# Designing a minibinder against a bacterial YceI-like protein

This site asks a binder to cover hydrophobic side chains spread over loops, a strand and a short helix, while also accommodating the histidines, charged groups and exposed backbone among them. The target is a bacterial lipid/polyisoprenoid-binding YceI-like domain-containing protein.

Target sequence: MTDSIASHTWNLVQSHSTAAFSVRHMLVANFRASFDNIEATLTEVDGQISLSGKVRTDAIVVKDQNLFAHLQSPEFFDTENTPEISFVSTSVTRDGDKAEVVGDLTIKGTTHSVTASGHITDATEDAMGNTKLGVGLETTIDRNAFGLDWNAPLPKGGFALSNDVKLTIDLEFIAA

Starting minibinder, 63 residues: DLKKDYVELFEWFKKEAGGIEEEALAKAREALQAFLNAPGFDEELSLYALMMLYRVKEKGRNR

Computed backbone of the complex, before any changes:
């Protein structure tokens, strides 16, 4: 019986963690939003890391009530039928802190394998004796692949909303 | 000026729509007005206005 068993499961520190996206619209403008109430788990077994997470679509942080309501509609997230965005890793590779994470991303009921890159830190003990680990990952997805295909052609060419969506997570974990 | 582009887009969509559903037009006008009246560039009002402008075009085109 060793302390390594107790440190194999990592709990998310909600207040130090973010999950966000950005999408370009009207050719040059950006829309950015984040999600509250992130659920994420990192487990380590024999040096192999597994990462999973989910957010509810109604936890999107949007101040405008009309936009919030529209994003929940079937035209966009369809929260009534598909209330969660989820990710389950299938491969995690590291080179020092650098990390590449492959996993199954599910949005609006459709699942695709995506590759995210960034960092997963070594476990570090803070001054309070907590063992901590940081994860920062980003990827770009095509929202059409997930049925988020709302768009409009513009009279002078181009489209109102880009197909590419940049996803960014910054997560802090504490050993259980 | 992105706000001017939105006004032009609204007028273009309105012209292209033919017969317009009154509710869609009213929502688009309200959303556009909120975006135009906000100080600076409000990303949320901008996106919502765009979505409501698109619905005007969609309702007119899908007759």
């Amino acid at each position: 019986m060793t302390d390594s068993i107790a440190s194999h499961t990592w709990n998310l520190v909600q207040s130090h963690s973010t999950a966000a996206f950005s999408v370009r619209h009207m050719l040059v403008a950006n829309f950015r939003a984040s999600f509250d109430n992130i659920e994420a788990t990192l487990t380590e077994v024999d040096g192999q890391i597994s990462l999973s997470g989910k957010v509810r679509t109604d936890a999107i942080v949007v101040k405008d009530q009309n936009l919030f309501a529209h994003l929940q509609s079937p035209e966009f997230f369809d929260t009534e039928n598909t209330p969660e965005i989820s990710f389950v890793s299938t491969s995690v590779t590291r080179d020092g802190d650098k990390a590449e994470v492959v996993g199954d991303l599910t949005i609006k009921g459709t699942t695709h394998s995506v590759t995210a890159s960034g960092h997963i830190t070594d476990a570090t003990e803070d001054a309070m004796g907590n063992t901590k680990l940081g994860v920062g990952l980003e990827t770009t997805i095509d929202r059409n692949a997930f049925g988020l295909d709302w768009n409009a052609p513009l009279p002078k060419g181009g489209f109102a909303l880009s197909n590419d969506v940049k996803l960014t997570i910054d997560l802090e974990f504490i050993a259980a | 000026d992105l706000k001017k582009d939105y006004v032009e887009l609204f007028e273009w969509f309105k012209k292209e729509a033919g017969g317009i559903e009154e509710e869609a037009l009213a929502k688009a006008r309200e959303a556009l007005q909120a975006f135009l009246n906000a100080p600076g560039f409000d990303e949320e009002l901008s996106l919502y206005a765009l979505m409501m402008l698109y619905r005007v075009k969609e309702k007119g085109r899908n007759r």

All structures and effects on binding described here come from computation, not measurement. Each candidate is compared with the parent sequence, the best design up to that point. Mutations always refer to the binder.

## 1. E44P and Y54F

In binder helix 3, E44 lies against target V62, K63 and L67 and hydrogen-bonds to the backbone of K63 and D64, while Y54 meets target W150 and A152. Predicted affinity falls sharply, and no reliable bound arrangement emerges. Proline cannot make glutamate's hydrogen bonds and phenylalanine lacks tyrosine's hydroxyl, but their separate costs are unknown.

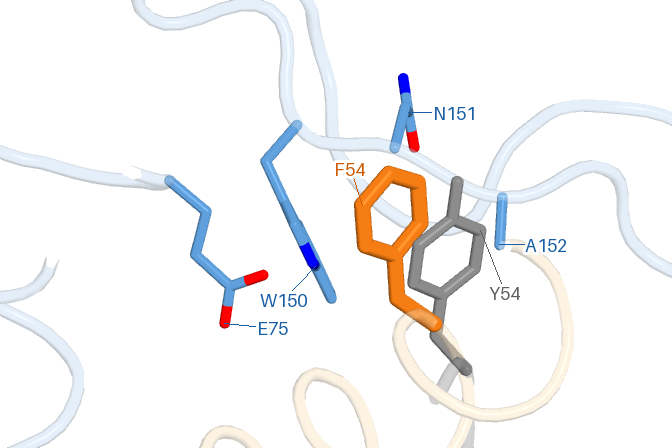
Y54F near target E75, W150, N151 and A152, with the old side chain gray, the new one orange and target residues blue. Dashes in these pictures mark polar contacts in a single prediction; the text goes by what most predictions agree on, which may be fewer bonds.

## 2. R29E

R29, in binder helix 2, has no lasting contact with the target. Reversing its charge leaves predicted binding about the same. Glutamate finds no partner either, which probably explains the tolerance, and the mutation is not kept.

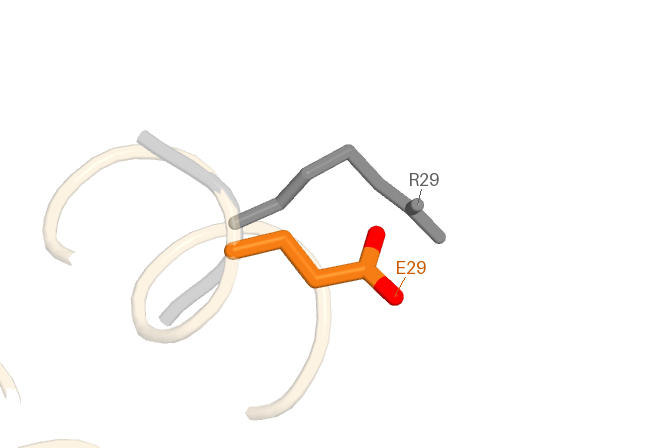
R29E, with no target residue close enough to draw.

## 3. Y48H and M51W

Binder Y48 rests on target N66, L67 and H70, and binder M51 on target H70, F76 and W150. The modelled interaction gets weaker. H48 loses L67, while W51 hydrogen-bonds to H70, keeps W150 and exchanges F76 for E75. Reduced hydrophobic packing is a plausible cause, though either mutation could be responsible.

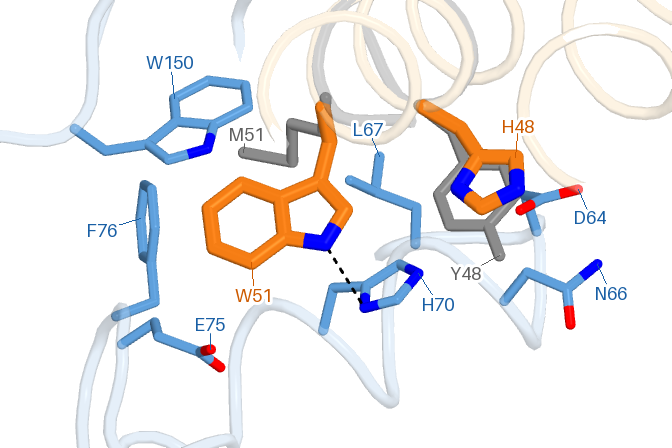
Y48H and M51W among target residues including L67, H70, E75, F76 and W150.

## 4. Y48K

Lysine replaces the binder ring that covers target N66, L67 and H70. This candidate ranks far lower, and its position on the target is uncertain. A flexible, charged chain probably substitutes poorly for a broad aromatic face against L67.

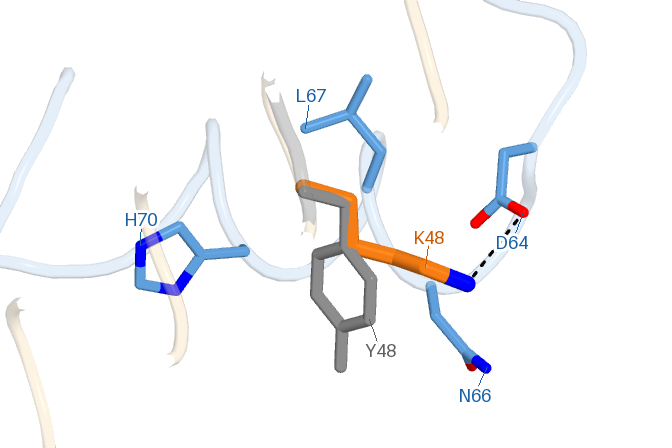
Y48K beside target D64, N66, L67 and H70.

## 5. Y48P

The same tyrosine, lying along the target helix, becomes proline. The change is predicted to destabilize the complex severely, leaving no dependable structure. Proline likely both removes the ring's packing and disturbs binder helix 3.

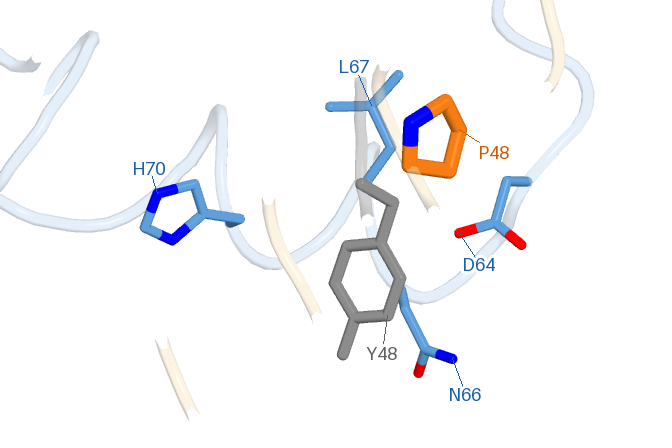
Y48P beside target D64, N66, L67 and H70.

## 6. M51F

Phenylalanine replaces the binder methionine that touches target H70, F76 and W150. Predicted affinity rises greatly, and M51F enters the parent sequence. F51 keeps those partners and adds L67. Elsewhere, binder W12 reaches target L154 and binder S46 hydrogen-bonds to target H25, while binder L50 loses target M26. A rigid, nonpolar ring seems to fill this aromatic pocket better than methionine. The tryptophan of candidate 3 may be too large, but Y48H clouds that comparison.

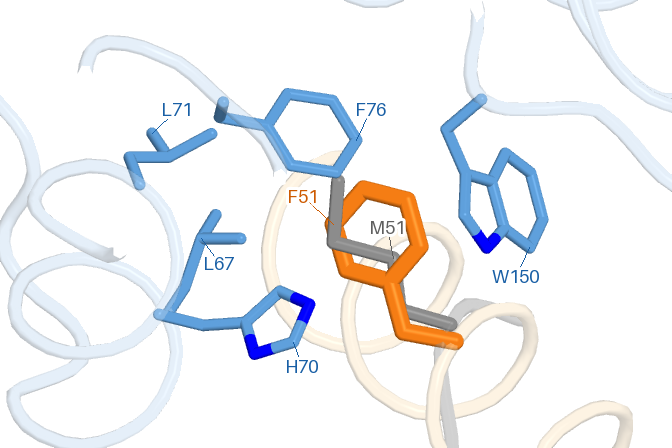
M51F among target L67, H70, L71, F76 and W150.

## 7. Y54M

Binder Y54 now lies against target W150, A152 and P153. Methionine here is predicted to impair binding. It keeps W150 and A152 but trades P153 for N151. Binder L50 also shifts from target W150 to H25, and binder F13 gains target A152. The flat ring may support packing around this loop better than a flexible chain does.

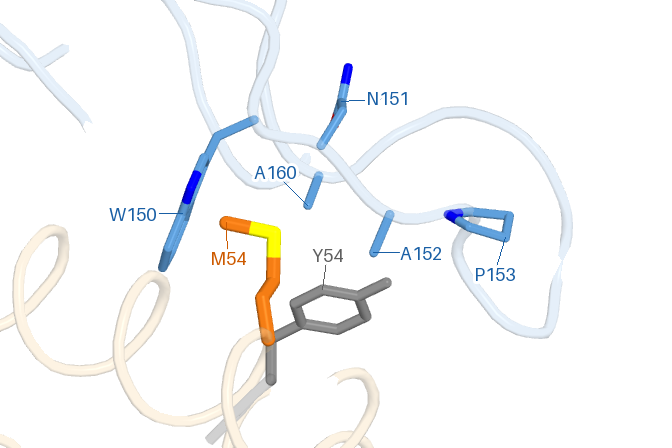
Y54M near target W150, N151, A152, P153 and A160.

## 8. L53M

L53 belongs to binder helix 3 but makes no persistent target contact. The candidate ranks about level with the parent sequence, which is retained. M53 also stays off the target, and a restored contact between binder L50 and target M26 brings no evident benefit.

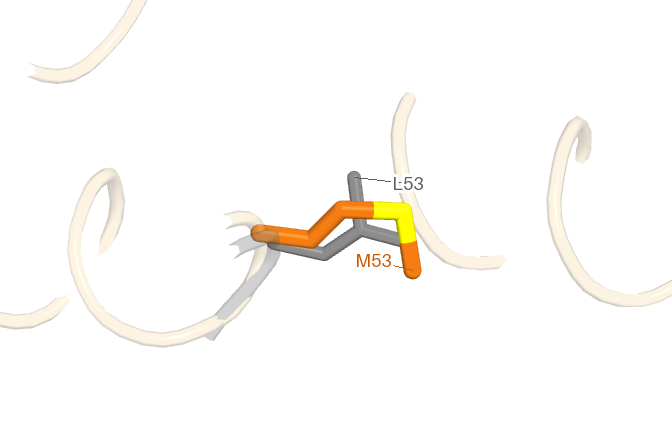
L53M, with no target residue within drawing range.

## 9. L50K and E58H

Binder L50 sits against target W150 and A160, and binder E58 lies near the similarly charged target E75. With both mutations, the modelled interaction gets much weaker and the binder cannot be placed reliably. Burying lysine in a hydrophobic patch could outweigh any relief of repulsion, although neither mutation is tested alone.

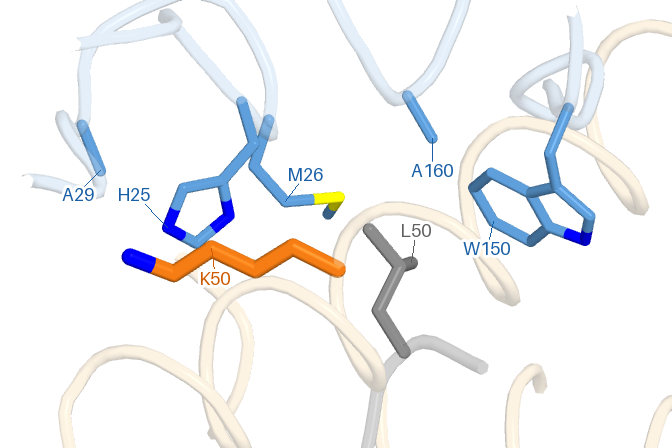
L50K laid onto the parent sequence's pose, near target H25, M26, A29, W150 and A160.

## 10. K4E

K4, in binder helix 1, has no regular partner on the target. Predicted affinity falls steeply. E4 has none either, so the contacts do not explain the result. An altered charge balance in this already acidic helix is one possibility.

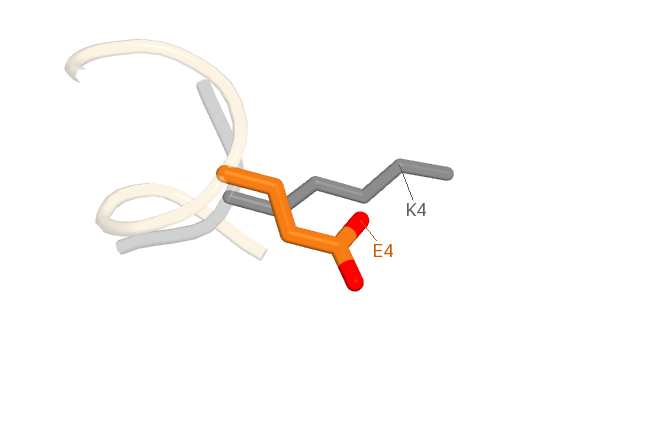
K4E, with no target residue near enough to show.

## 11. W12Y

Binder W12 covers target loop residues L154 and P155. The tyrosine candidate ranks lower. Y12 touches only P155, and the hydrogen bond from binder S46 to target H25 disappears. The smaller ring probably cannot span as much of the loop.

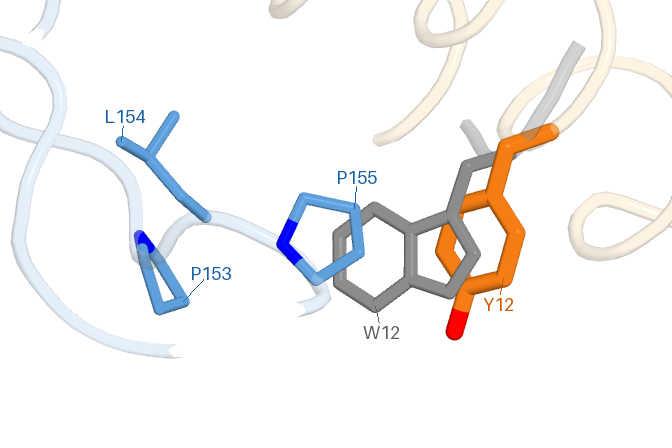
W12Y beside target P153, L154 and P155.

## 12. E8L

E8, in binder helix 1, does not consistently touch the target. Leucine is predicted to destabilize the complex. It gains no contact, and neighbouring binder L9 loses target L154, suggesting an indirect effect on how the helix meets the loop.

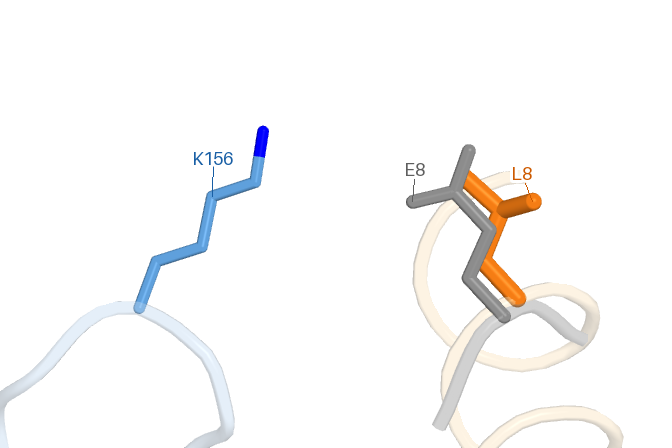
E8L near target K156.

## 13. L9W and F41V

Binder L9 nestles against target M26, L154 and P155, while F41, in a binder loop, touches target A29. Together the mutations are predicted to impair binding. W9 adds target A152 and A160, and binder E8 forms a salt bridge with target K156. However, V41 loses A29, and binder W12 loses L154. Crowding by W9 or the missing F41 ring could each outweigh the new contacts.

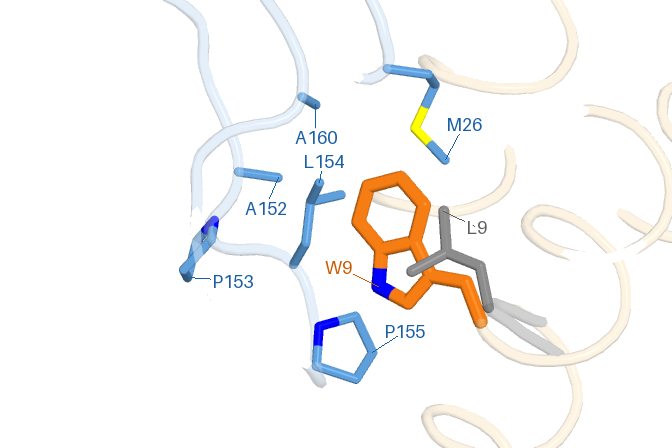
L9W among target M26, A152, P153, L154, P155 and A160.

## 14. D1S and F13Y

Binder D1 has no stable target contact, and F13 only grazes target A152 and P153. The pair is predicted to improve binding, and both join the parent sequence. S1 remains unengaged, while Y13 hydrogen-bonds to the backbone of P153. That bond is an attractive explanation, but a contribution from D1S cannot be excluded.

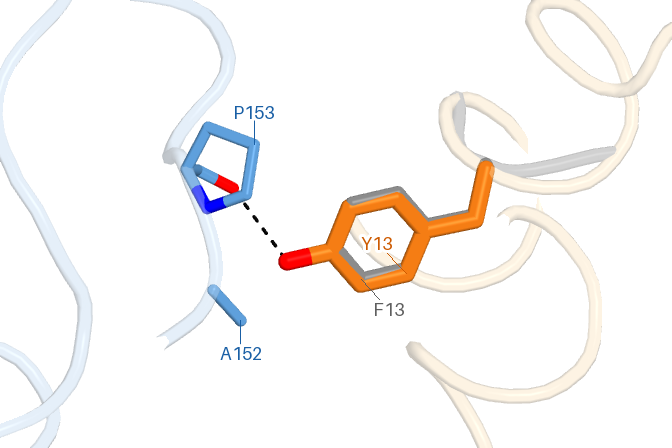
F13Y beside target A152 and P153.

## 15. Y6I and Y48I

Binder Y6 hydrogen-bonds to target H25 and touches M26, and binder Y48 covers target N66, L67 and H70. This candidate ranks far lower, with no trustworthy bound structure. Isoleucine offers neither ring nor hydroxyl, so hydrophobicity alone appears insufficient at one or both positions.

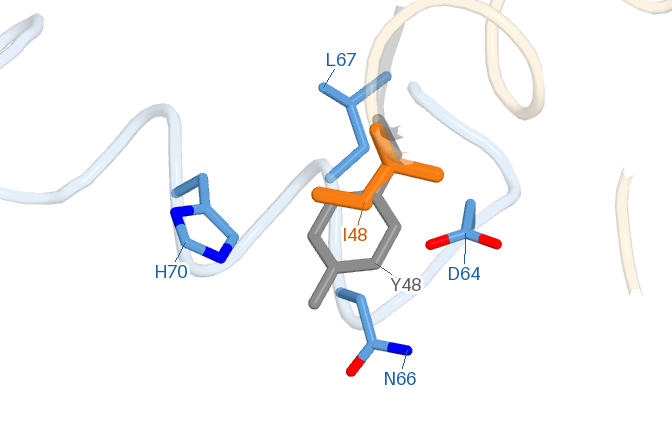
Y48I beside target D64, N66, L67 and H70.

## 16. G18K

G18 sits in a binder loop without sustained target contact. The modelled interaction is essentially unchanged. Lysine makes no contact either, presumably remaining in solvent, and is not carried forward.

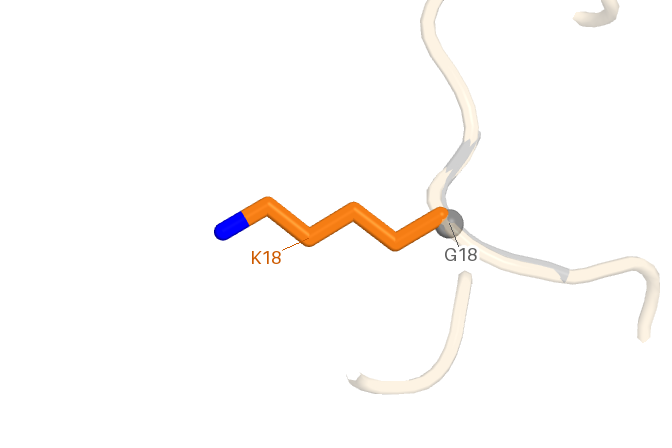
G18K, with no target residue close enough to draw.

## What this target wants from a binder

The best design is candidate 14, which carries D1S, F13Y and M51F. It ranks far higher than the start and has a confidently predicted interface.

Final sequence: SLKKDYVELFEWYKKEAGGIEEEALAKAREALQAFLNAPGFDEELSLYALFMLYRVKEKGRNR

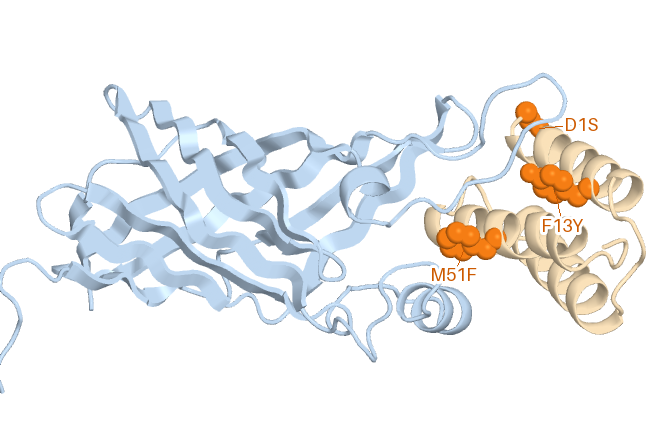
The final complex, with the target pale blue, the binder pale orange and the side chains changed by D1S, F13Y and M51F as orange spheres.

The predictions favor a hydrophobic, largely aromatic face on binder helix 3. The clearest case is F51, against target L67, H70, F76 and W150. Around it, binder Y48 covers the target helix, Y54 and L50 meet target W150, and L47 touches target F31 and L67. Binder helix 1 holds the target's P153 to P155 loop through aliphatic L9, broad W12 and hydrogen-bonding Y13, the last tested only with D1S.

Polar contacts border this core. Binder E43 and R55 form salt bridges with target R32 and E75, respectively, binder E44 bonds to the target backbone, and binder Y6 and S46 bond to target H25. None of these binder residues is mutated in isolation, so their individual value remains uncertain.

The predictions disfavor lysine or proline at binder position 48, methionine at 54 and a smaller ring at 12. Paired mutations also caution against proline at 44, charge at 50 and tryptophan at 9 or 51. Positions off the interface need care too: R29E, L53M and G18K are tolerated, but K4E and E8L lower predicted affinity without any lasting contact of their own.